# Supplementary Note: Mutations in a Three-Helix Minibinder against a *Diaporthe* Cell Wall Galactomannoprotein

## The starting design and how it sits

The target is a cell wall galactomannoprotein from the fungus *Diaporthe*; the sequence shown may be one domain of it. The binder is a 65-residue minibinder.

Target sequence: MHFSALAVFGLLGTALAGKAPISRRQDQVSTIETRIADVAAIEAAIATASGEVTAFSDAVAAFDGTTSENSLAFLTSFSRLGISVNSVSQTVLLSGLLNVADSAAVYPDVALFTTSLSRAVGGVQAKSAPIAANGFGGVVCASLESLLVEVELLLETVEAVFDISYEGLIGVLADQVDTQFEVAIGAFCLA

Starting design: RRLRRRRRRLRGVRFRTEDEFEDFAEEVIEIMSENQREANEEIMPVIRRLLGDEGGDEAVEALLR

Predicted starting complex, target first:
Amino acid sequence: MHFSALAVFGLLGTALAGKAPISRRQDQVSTIETRIADVAAIEAAIATASGEVTAFSDAVAAFDGTTSENSLAFLTSFSRLGISVNSVSQTVLLSGLLNVADSAAVYPDVALFTTSLSRAVGGVQAKSAPIAANGFGGVVCASLESLLVEVELLLETVEAVFDISYEGLIGVLADQVDTQFEVAIGAFCLA
Amino acid sequence: RRLRRRRRRLRGVRFRTEDEFEDFAEEVIEIMSENQREANEEIMPVIRRLLGDEGGDEAVEALLR
Repeated sequence: MHFSALAVFGLLGTALAGKAPISRRQDQVSTIETRIADVAAIEAAIATASGEVTAFSDAVAAFDGTTSENSLAFLTSFSRLGISVNSVSQTVLLSGLLNVADSAAVYPDVALFTTSLSRAVGGVQAKSAPIAANGFGGVVCASLESLLVEVELLLETVEAVFDISYEGLIGVLADQVDTQFEVAIGAFCLA
Repeated sequence: RRLRRRRRRLRGVRFRTEDEFEDFAEEVIEIMSENQREANEEIMPVIRRLLGDEGGDEAVEALLR
């Protein structure tokens, strides 16, 4: 079953991170100030999310609505991407505050992720005709709004834990993401 | 949207205490959970239509994980 295998892959992603990010780990850590920043874990999570952006972009490009499988691949790619974005946020929260060197190490990965995602979201607009023909406008609207919330939470979490010198850079990424998503959302949520 | 207003309160947060960071983390996770639930409510009918109703709610939820 293709769809059962896809669900299992998604569950494995969350299952590997499957400890409650805050509650279970807090039993062994007395303060956030004693948390050890885990740049490698954050970069691995961002790499997974960037891979899901690529998969999302490919699903969007392949989408034409000619089969149920084509449409399912397109629609479920939003959810898979969102799960991976939330996993990055949870990983960042588990790591806690980053010093300037750790922030500098992770920032390029965040910037590349947001750039790639903005480009992929632009690709959804190019599919407005098959979206409308299949009656997917409402669900694409909801999926874009949901994904925007997830990406904005990530950028707020990154801004909160990065060294303060990165506040402006993260803010620029957030503004760029908001602008691109609002264009796409406007195309589908009021159409 | 209510979720976007809650998110805006999070921007620019600086933590003075561990309790403040834990409150921030709890808010982030709460928004994630509510957002995922709301999105799934919108997508589930469409997924069921595409599956022909043979999947049921558990199969639909498995596809969205």

The structures and the binding outcomes in this note all come from computation; nothing is measured at the bench.

In the starting model, the binder lies against a largely helical face of the target. Its long second helix supplies most of the greasy contacts. Phe21, Phe24, Ala25 and Val28 gather around the target's Leu93, while Ile43, Val46, Ile47, Leu50 and Leu51 cover a region that includes the target's Leu72, Leu75, Phe136 and Val139. Between these groups, Asn35 hydrogen-bonds to the target's Ser146 and Glu150. The first helix is rich in arginine and faces an acidic stretch of the target, where Arg7 pairs with Glu156. Each design below is compared with the incumbent, the best design up to that point.

## Alanine in place of Glu42

Glu42 sits on helix 2 and rests against the target's Ala142, with no charged partner. The mutation removes its carboxylate and most of its length.

As a variant of the incumbent, the Ala42 design is predicted to be an equally effective binder, so the incumbent stays. Ala42 only grazes the target's Val139 and Ala142. Since Glu42 has no charge pairing to lose, trimming it probably costs little.

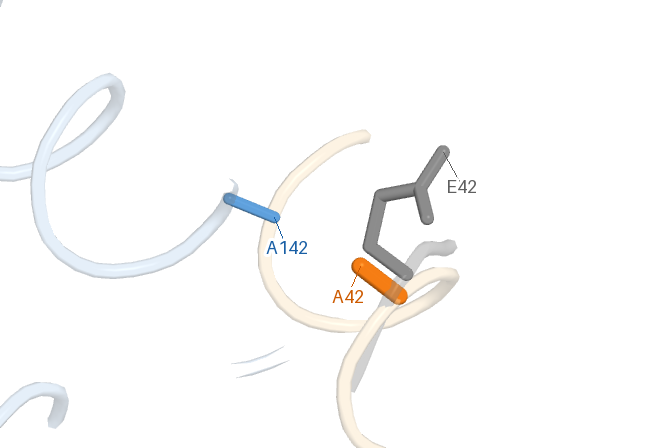
Alanine (orange) in place of Glu42 (gray), beside the target's Ala142 (blue). In every panel, a dashed line is a polar contact in that particular model; only those that persist from model to model count as bonds in the text.

## Phenylalanine in place of Glu18

Glu18, near the start of helix 2, touches the target's Thr31 and Ile32 and hydrogen-bonds to the backbone of Ile32. Phenylalanine swaps charge for an aromatic ring.

The Phe18 form of the binder is predicted to grip the target just as tightly, and it is not carried forward. Phe18 makes no lasting contact with the target. Elsewhere, Arg14 gains a hydrogen bond to the backbone of the target's Glu159, which may offset the loss.

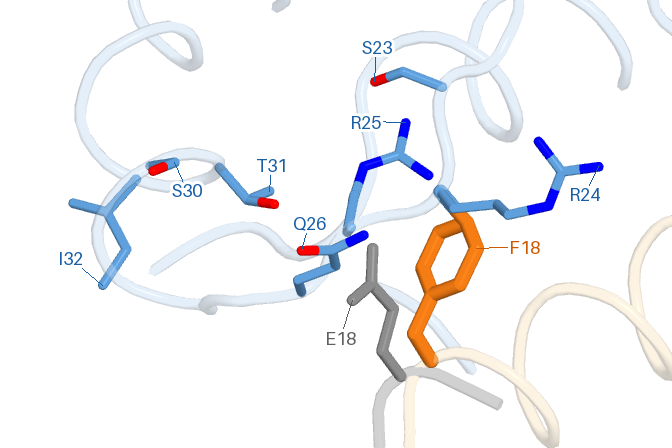
Phenylalanine in place of Glu18, with the target's Ser23 to Gln26 and Ser30 to Ile32.

## Phenylalanine in place of Ala39

Ala39, on helix 2, scarcely reaches the target's Ser146. Phenylalanine adds a large aromatic side chain.

Predicted effect on affinity, phenylalanine in place of Ala39: none expected. The incumbent is unchanged. Phe39 now lies against the target's Ser79, Ser143 and Ser146, and the modelled pose shifts. Small, polar serines are perhaps modest partners for an aromatic ring, so the added contact need not bring added affinity.

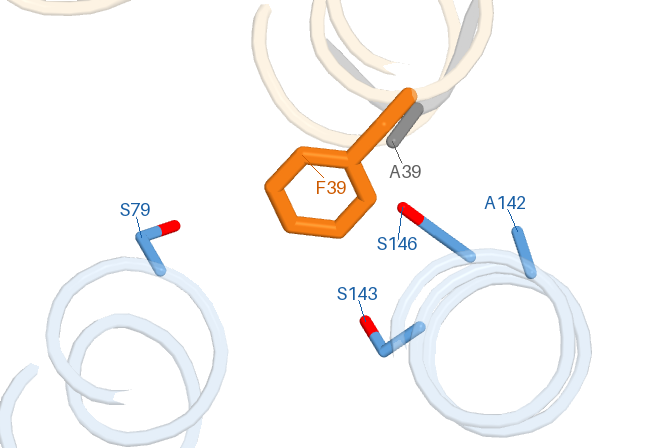
Phenylalanine in place of Ala39, near the target's Ser79, Ala142, Ser143 and Ser146.

## Leucine in place of Arg49

Arg49, on helix 2, lightly brushes the target's Asn134 and Phe136. Leucine is shorter and uncharged.

As a variant of the incumbent, the Leu49 design is a predicted equal, and the incumbent remains in place. Leu49 has no durable contact, and Ile43 loses its hold on the target's Leu75. Arg49 contributes little to begin with, which probably explains why its charge can be spared.

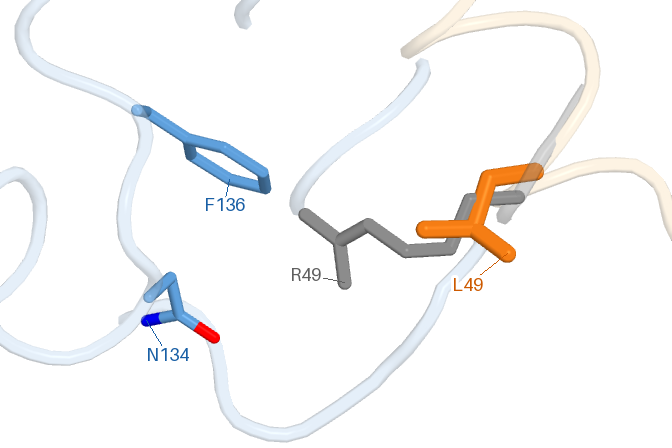
Leucine in place of Arg49, near the target's Asn134 and Phe136.

## Leucine in place of Ile29

Ile29, on helix 2, has no persistent contact with the target. Leucine has the same size and greasy character but a different shape.

The Leu29 form is predicted to hold the target just as tightly, so isoleucine is kept. Leu29 reaches the target's Leu93, and Arg14 gains hydrogen bonds to the backbone of Glu159 and Ala160, while Glu18 lets go of Thr31. The exchange is chemically mild, in keeping with a small effect.

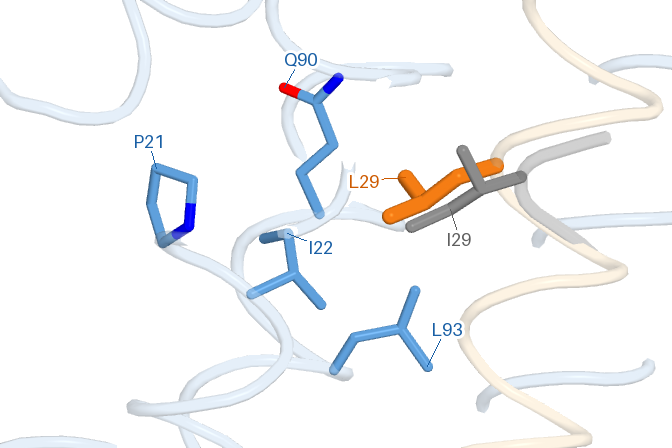
Leucine in place of Ile29, with the target's Pro21, Ile22, Gln90 and Leu93.

## Asparagine in place of Ile43

Ile43, on helix 2, nestles against the target's Leu75 and Val139. Asparagine puts a polar amide in this greasy setting.

Predicted effect on affinity, asparagine in place of Ile43: none expected. Isoleucine stays in the incumbent. Asn43 keeps Val139 but loses Leu75. A polar group is a poor match for these neighbors, and the contacts do not clearly show why the change goes unpunished; new hydrogen bonds from Arg14 to the target's backbone may compensate.

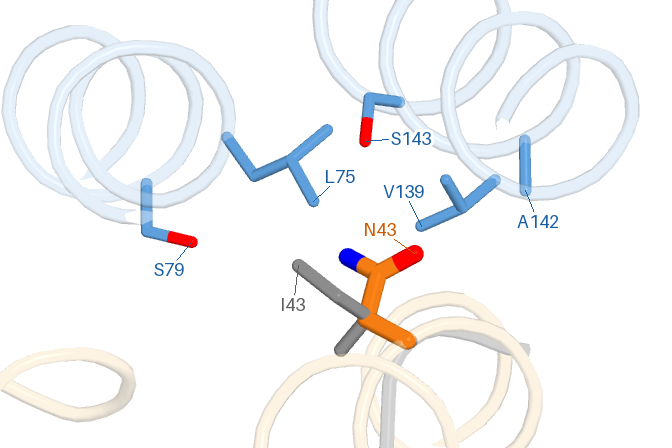
Asparagine in place of Ile43, near the target's Leu75, Ser79, Val139, Ala142 and Ser143.

## Alanine in place of Arg7

Arg7, on helix 1, lies along the target's Glu156 and forms a salt bridge with it. Alanine gives up both the charge and the reach.

As a variant of the incumbent, the Ala7 design is predicted to be a stronger binder. It becomes the new incumbent, and Ala7 is carried forward. Ala7 settles against the target's Leu153. Nearby, Arg4 now contacts Leu148 and Val149, and Arg8 contacts Glu152. Helix 2 loses some contacts, including Phe21 with Val161. A small, nonpolar side chain likely suits Leu153, while other arginines still serve the acidic surface.

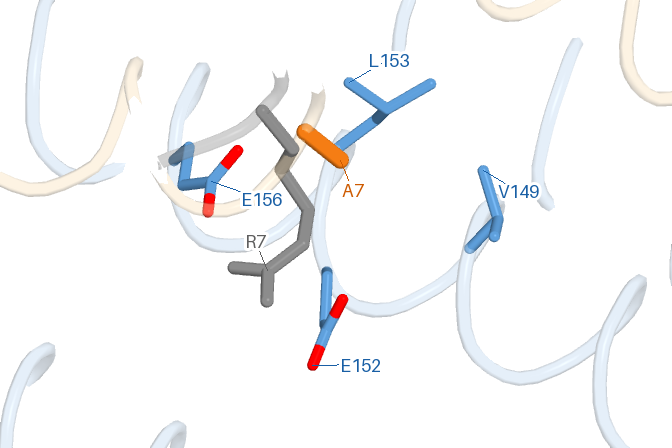
Alanine in place of Arg7, near the target's Val149, Glu152, Leu153 and Glu156.

## Tyrosine in place of Glu18, glutamate in place of Phe24

In the current incumbent, Glu18 merely skims the target's Ile32. Phe24, also on helix 2, is well buried against Leu93, Thr157 and Ala160. This design changes both residues.

The Tyr18 and Glu24 form is predicted to grip the target far less tightly, and neither mutation is kept. Neither new side chain holds a lasting contact. Arg11 and Arg14 also lose hydrogen bonds to the target's backbone. A charged glutamate where an aromatic ring met Leu93 is the likelier cause, but the design does not separate the two changes.

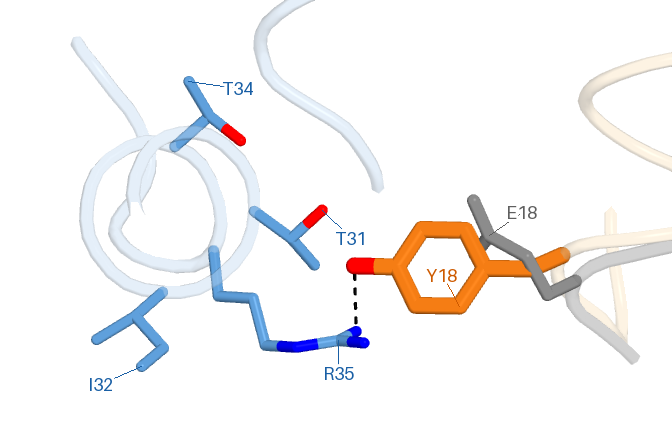
Tyrosine in place of Glu18, with the target's Thr31, Ile32, Thr34 and Arg35.

## Methionine in place of Leu10 and Leu50

Leu10, on helix 1, rests on the target's Glu156. Leu50, on helix 2, fits among Ser68, Ser71, Leu72 and Phe136. Both leucines become methionine, which is longer and more flexible.

Predicted effect on affinity, methionine at both positions: detrimental. Both leucines stay. Met10 has only slight contact with Leu153 and Glu156, whereas Met50 loses Ser68 but gains Leu75. Arg4 even gains a salt bridge with the target's Glu145. Methionine's flexibility may carry a cost, but the contacts do not explain the drop, nor show which mutation matters.

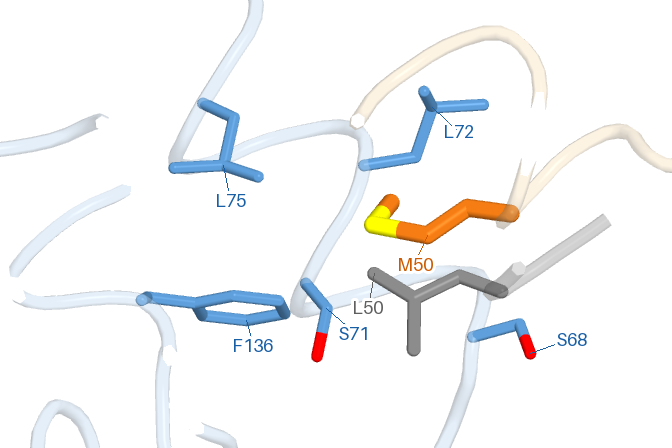
Methionine in place of Leu50, near the target's Ser68, Ser71, Leu72, Leu75 and Phe136.

## Arginine in place of Glu18, glutamine in place of Met32

Glu18 still makes only slight contact with the target's Ile32. Met32, on helix 2, leans on Asn86. The first mutation reverses a charge; the second introduces a polar amide.

As a variant of the incumbent, this double mutant is predicted to bind equally well, and the incumbent holds. Arg18 lightly meets the target's Gln26. Gln32 keeps Asn86 and adds a hydrogen bond to Gln90, but Arg14 loses hydrogen bonds to the backbone of Glu159 and Ala160. These gains and losses may roughly cancel.

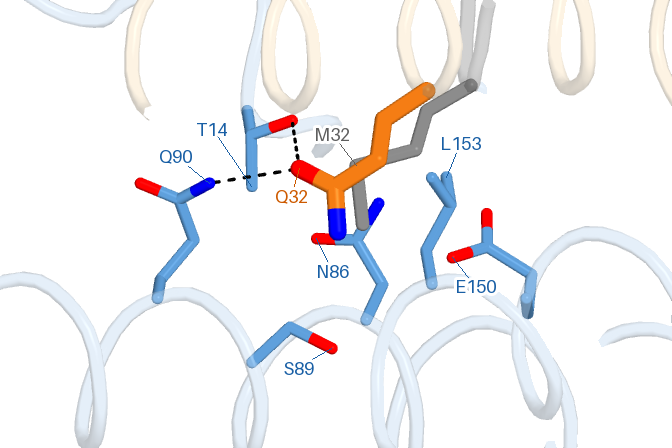
Glutamine in place of Met32, with the target's Thr14, Asn86, Ser89, Gln90, Glu150 and Leu153.

## Isoleucine in place of Arg11

Arg11, in the loop after helix 1, lies against the target's Glu156, forms salt bridges with Asp175 and Asp178, and hydrogen-bonds to the backbone of Gly171. Isoleucine is bulky, greasy and uncharged.

The Ile11 form is predicted to grip the target less tightly, so arginine is retained. Ile11 still touches Glu156, but the charge pairing is gone and Arg8 loses its contact with Glu152. A bulky, greasy side chain is probably a poor match for such acidic surroundings.

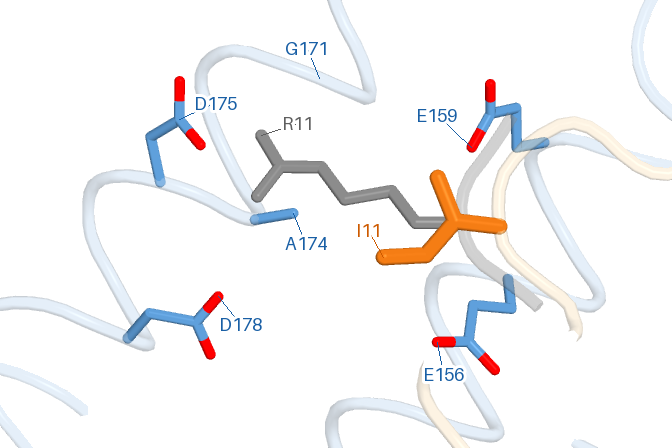
Isoleucine in place of Arg11, near the target's Glu156, Glu159, Gly171, Ala174, Asp175 and Asp178.

## Proline in place of Phe15, arginine in place of Gln36

Phe15, in the loop before helix 2, covers the target's Leu97 and Ala160. Gln36, on helix 2, has no lasting contact. Proline is smaller and more rigid; arginine adds length and positive charge.

Predicted effect on affinity, proline at 15 with arginine at 36: beneficial. Both mutations are carried forward in a new incumbent that also keeps Ala7. Pro15 barely meets Ala160, and Arg36 just reaches the target's Ile83. Arg11 gains salt bridges with Glu152 and Glu156, a plausible source of the improvement, though the credit cannot be divided between the mutations.

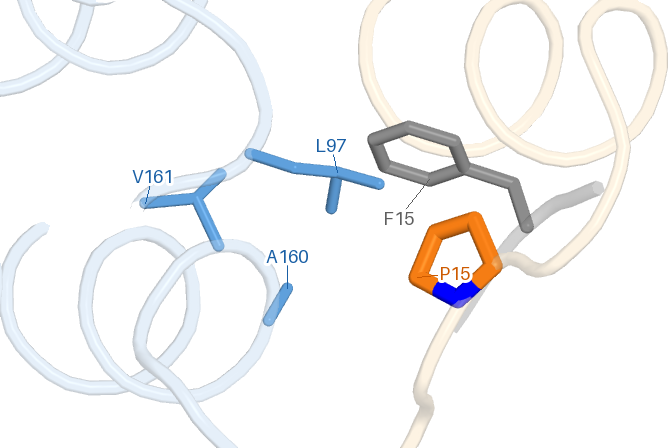
Proline in place of Phe15, near the target's Leu97, Ala160 and Val161.

## Proline in place of Glu18

In this incumbent, Glu18 has no lasting contact with the target. Proline removes the charge and stiffens the chain.

As a variant of the incumbent, the Pro18 design is predicted to be just as effective a binder, and glutamate remains. Pro18 makes no lasting contact either. Ile43 regains Leu75, and the backbone of Leu50 hydrogen-bonds to the target's Ser68. With little contact at position 18 before or after, a small effect is unsurprising.

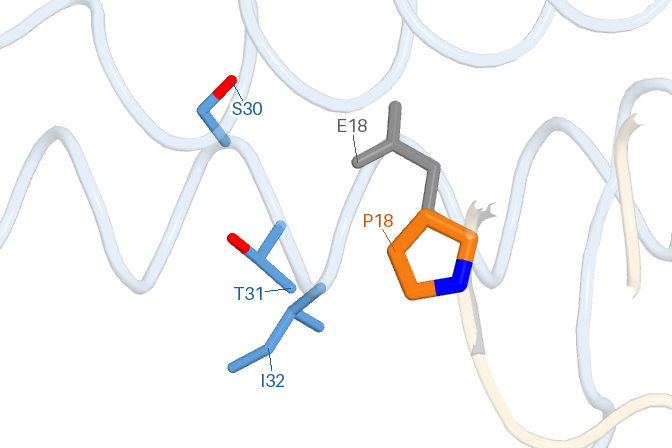
Proline in place of Glu18, with the target's Ser30, Thr31 and Ile32.

## Leucine in place of Arg14, arginine in place of Glu61

Arg14, in the loop, hydrogen-bonds to the backbone of the target's Glu159 and Phe162 and rests on Ile164. Glu61, on helix 3, is not in lasting contact. One mutation removes a positive charge; the other reverses a negative one.

The Leu14 and Arg61 form is predicted to hold on just as tightly, and neither mutation is adopted. Leu14 contacts Glu159 and Ile164, while Arg61 stays clear of the target. The backbone of Gly12 now hydrogen-bonds to Glu159. Leucine's greasy contact with Ile164 may help make up for the lost hydrogen bonds.

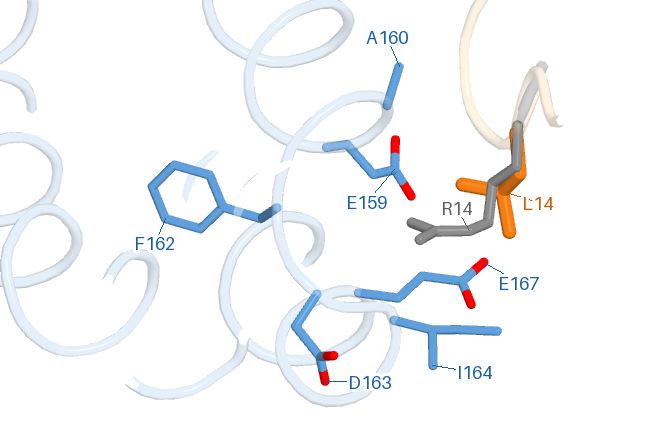
Leucine in place of Arg14, near the target's Glu159, Ala160, Phe162, Asp163, Ile164 and Glu167.

## Lysine in place of Arg11

Arg11 now forms salt bridges with the target's Glu152, Glu156, Asp175 and Asp178 and lies against Glu156. Lysine keeps the positive charge on a different side chain.

Predicted effect on affinity, lysine in place of Arg11: none expected. Arginine stays. Lys11 remains against Glu156, but the modelled salt bridges disappear. Asn35 gains a hydrogen bond to Glu150, and Ile43 reaches Leu75. The retained positive charge may still suit the acidic surroundings.

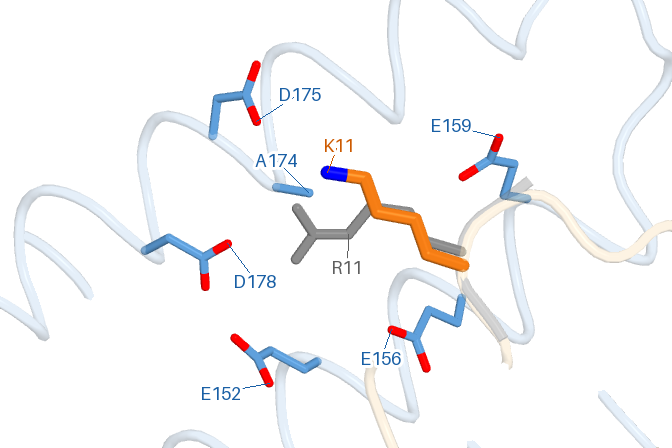
Lysine in place of Arg11, near the target's Glu152, Glu156, Glu159, Ala174, Asp175 and Asp178.

## Alanine in place of Arg11, arginine in place of Glu22

Arg11 has the same acidic partners as before. Glu22, on helix 2, has no lasting contact. Alanine removes the charge at 11, while arginine reverses it at 22.

As a variant of the incumbent, this design is a predicted match in strength, and the incumbent stands. Ala11 still touches Glu156, and Arg22 remains away from the target. Arg4 gains a salt bridge with Asp178 and contact with Glu152, so a neighboring arginine may take over part of Arg11's role.

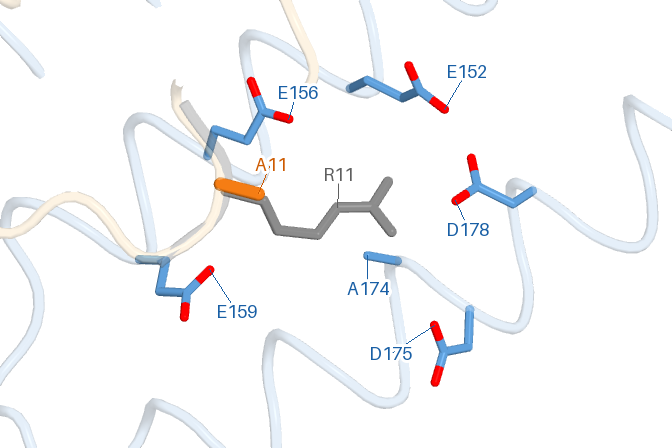
Alanine in place of Arg11, near the target's Glu152, Glu156, Glu159, Ala174, Asp175 and Asp178.

## The best design

The best design overall is the last incumbent, with Ala7, Pro15 and Arg36. It is predicted to bind better than the starting design, and its modelled interface is confident.

Final design: RRLRRRARRLRGVRPRTEDEFEDFAEEVIEIMSENRREANEEIMPVIRRLLGDEGGDEAVEALLR

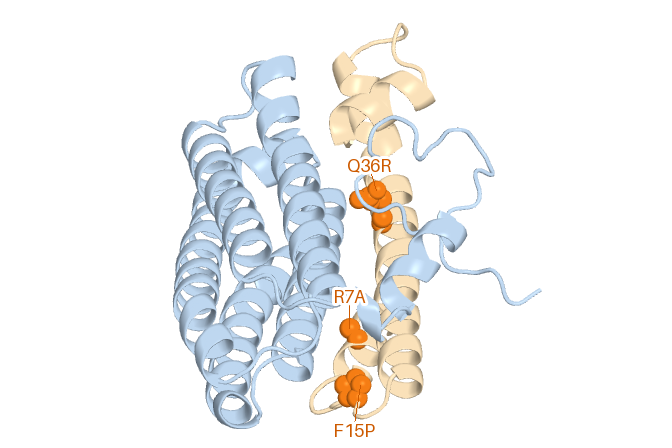
The whole final complex, with the target in pale blue, the binder in pale orange, and the side chains that differ from the start as orange spheres.

## What this target wants from a binder

The predictions favor a greasy second helix. Phe21, Phe24, Ala25 and Val28 surround the target's Leu93, and Phe24 looks especially important: glutamate there accompanies the largest predicted loss, although position 18 changes in the same design. Farther along, Ile47, Leu50 and Leu51 meet Leu72. Leucine is the safer choice at 10 and 50, where methionine at both is unfavorable, but neither position is tested alone. Ile43 fits its greasy neighbors, yet asparagine is tolerated.

The target's acidic surface, including Glu145, Glu152, Glu156, Asp178 and Glu182, favors arginines at 1, 4, 8 and 11. More arginine is not always better: at 7, small alanine is preferred. At 11, isoleucine is best avoided. Lysine is tolerated there, as is alanine when paired with arginine at 22, though both are tried in a later incumbent than isoleucine, so the need for charge at this position is uncertain.

Proline at 15 with arginine at 36 is favorable as a pair. Position 18 accepts phenylalanine or proline without predicted cost, and single changes at 29, 39, 42 and 49 matter little. The predictions therefore favor protecting the greasy core of helix 2, keeping positive charge near the acidic surface, and judging each added contact by its predicted effect on the whole interface.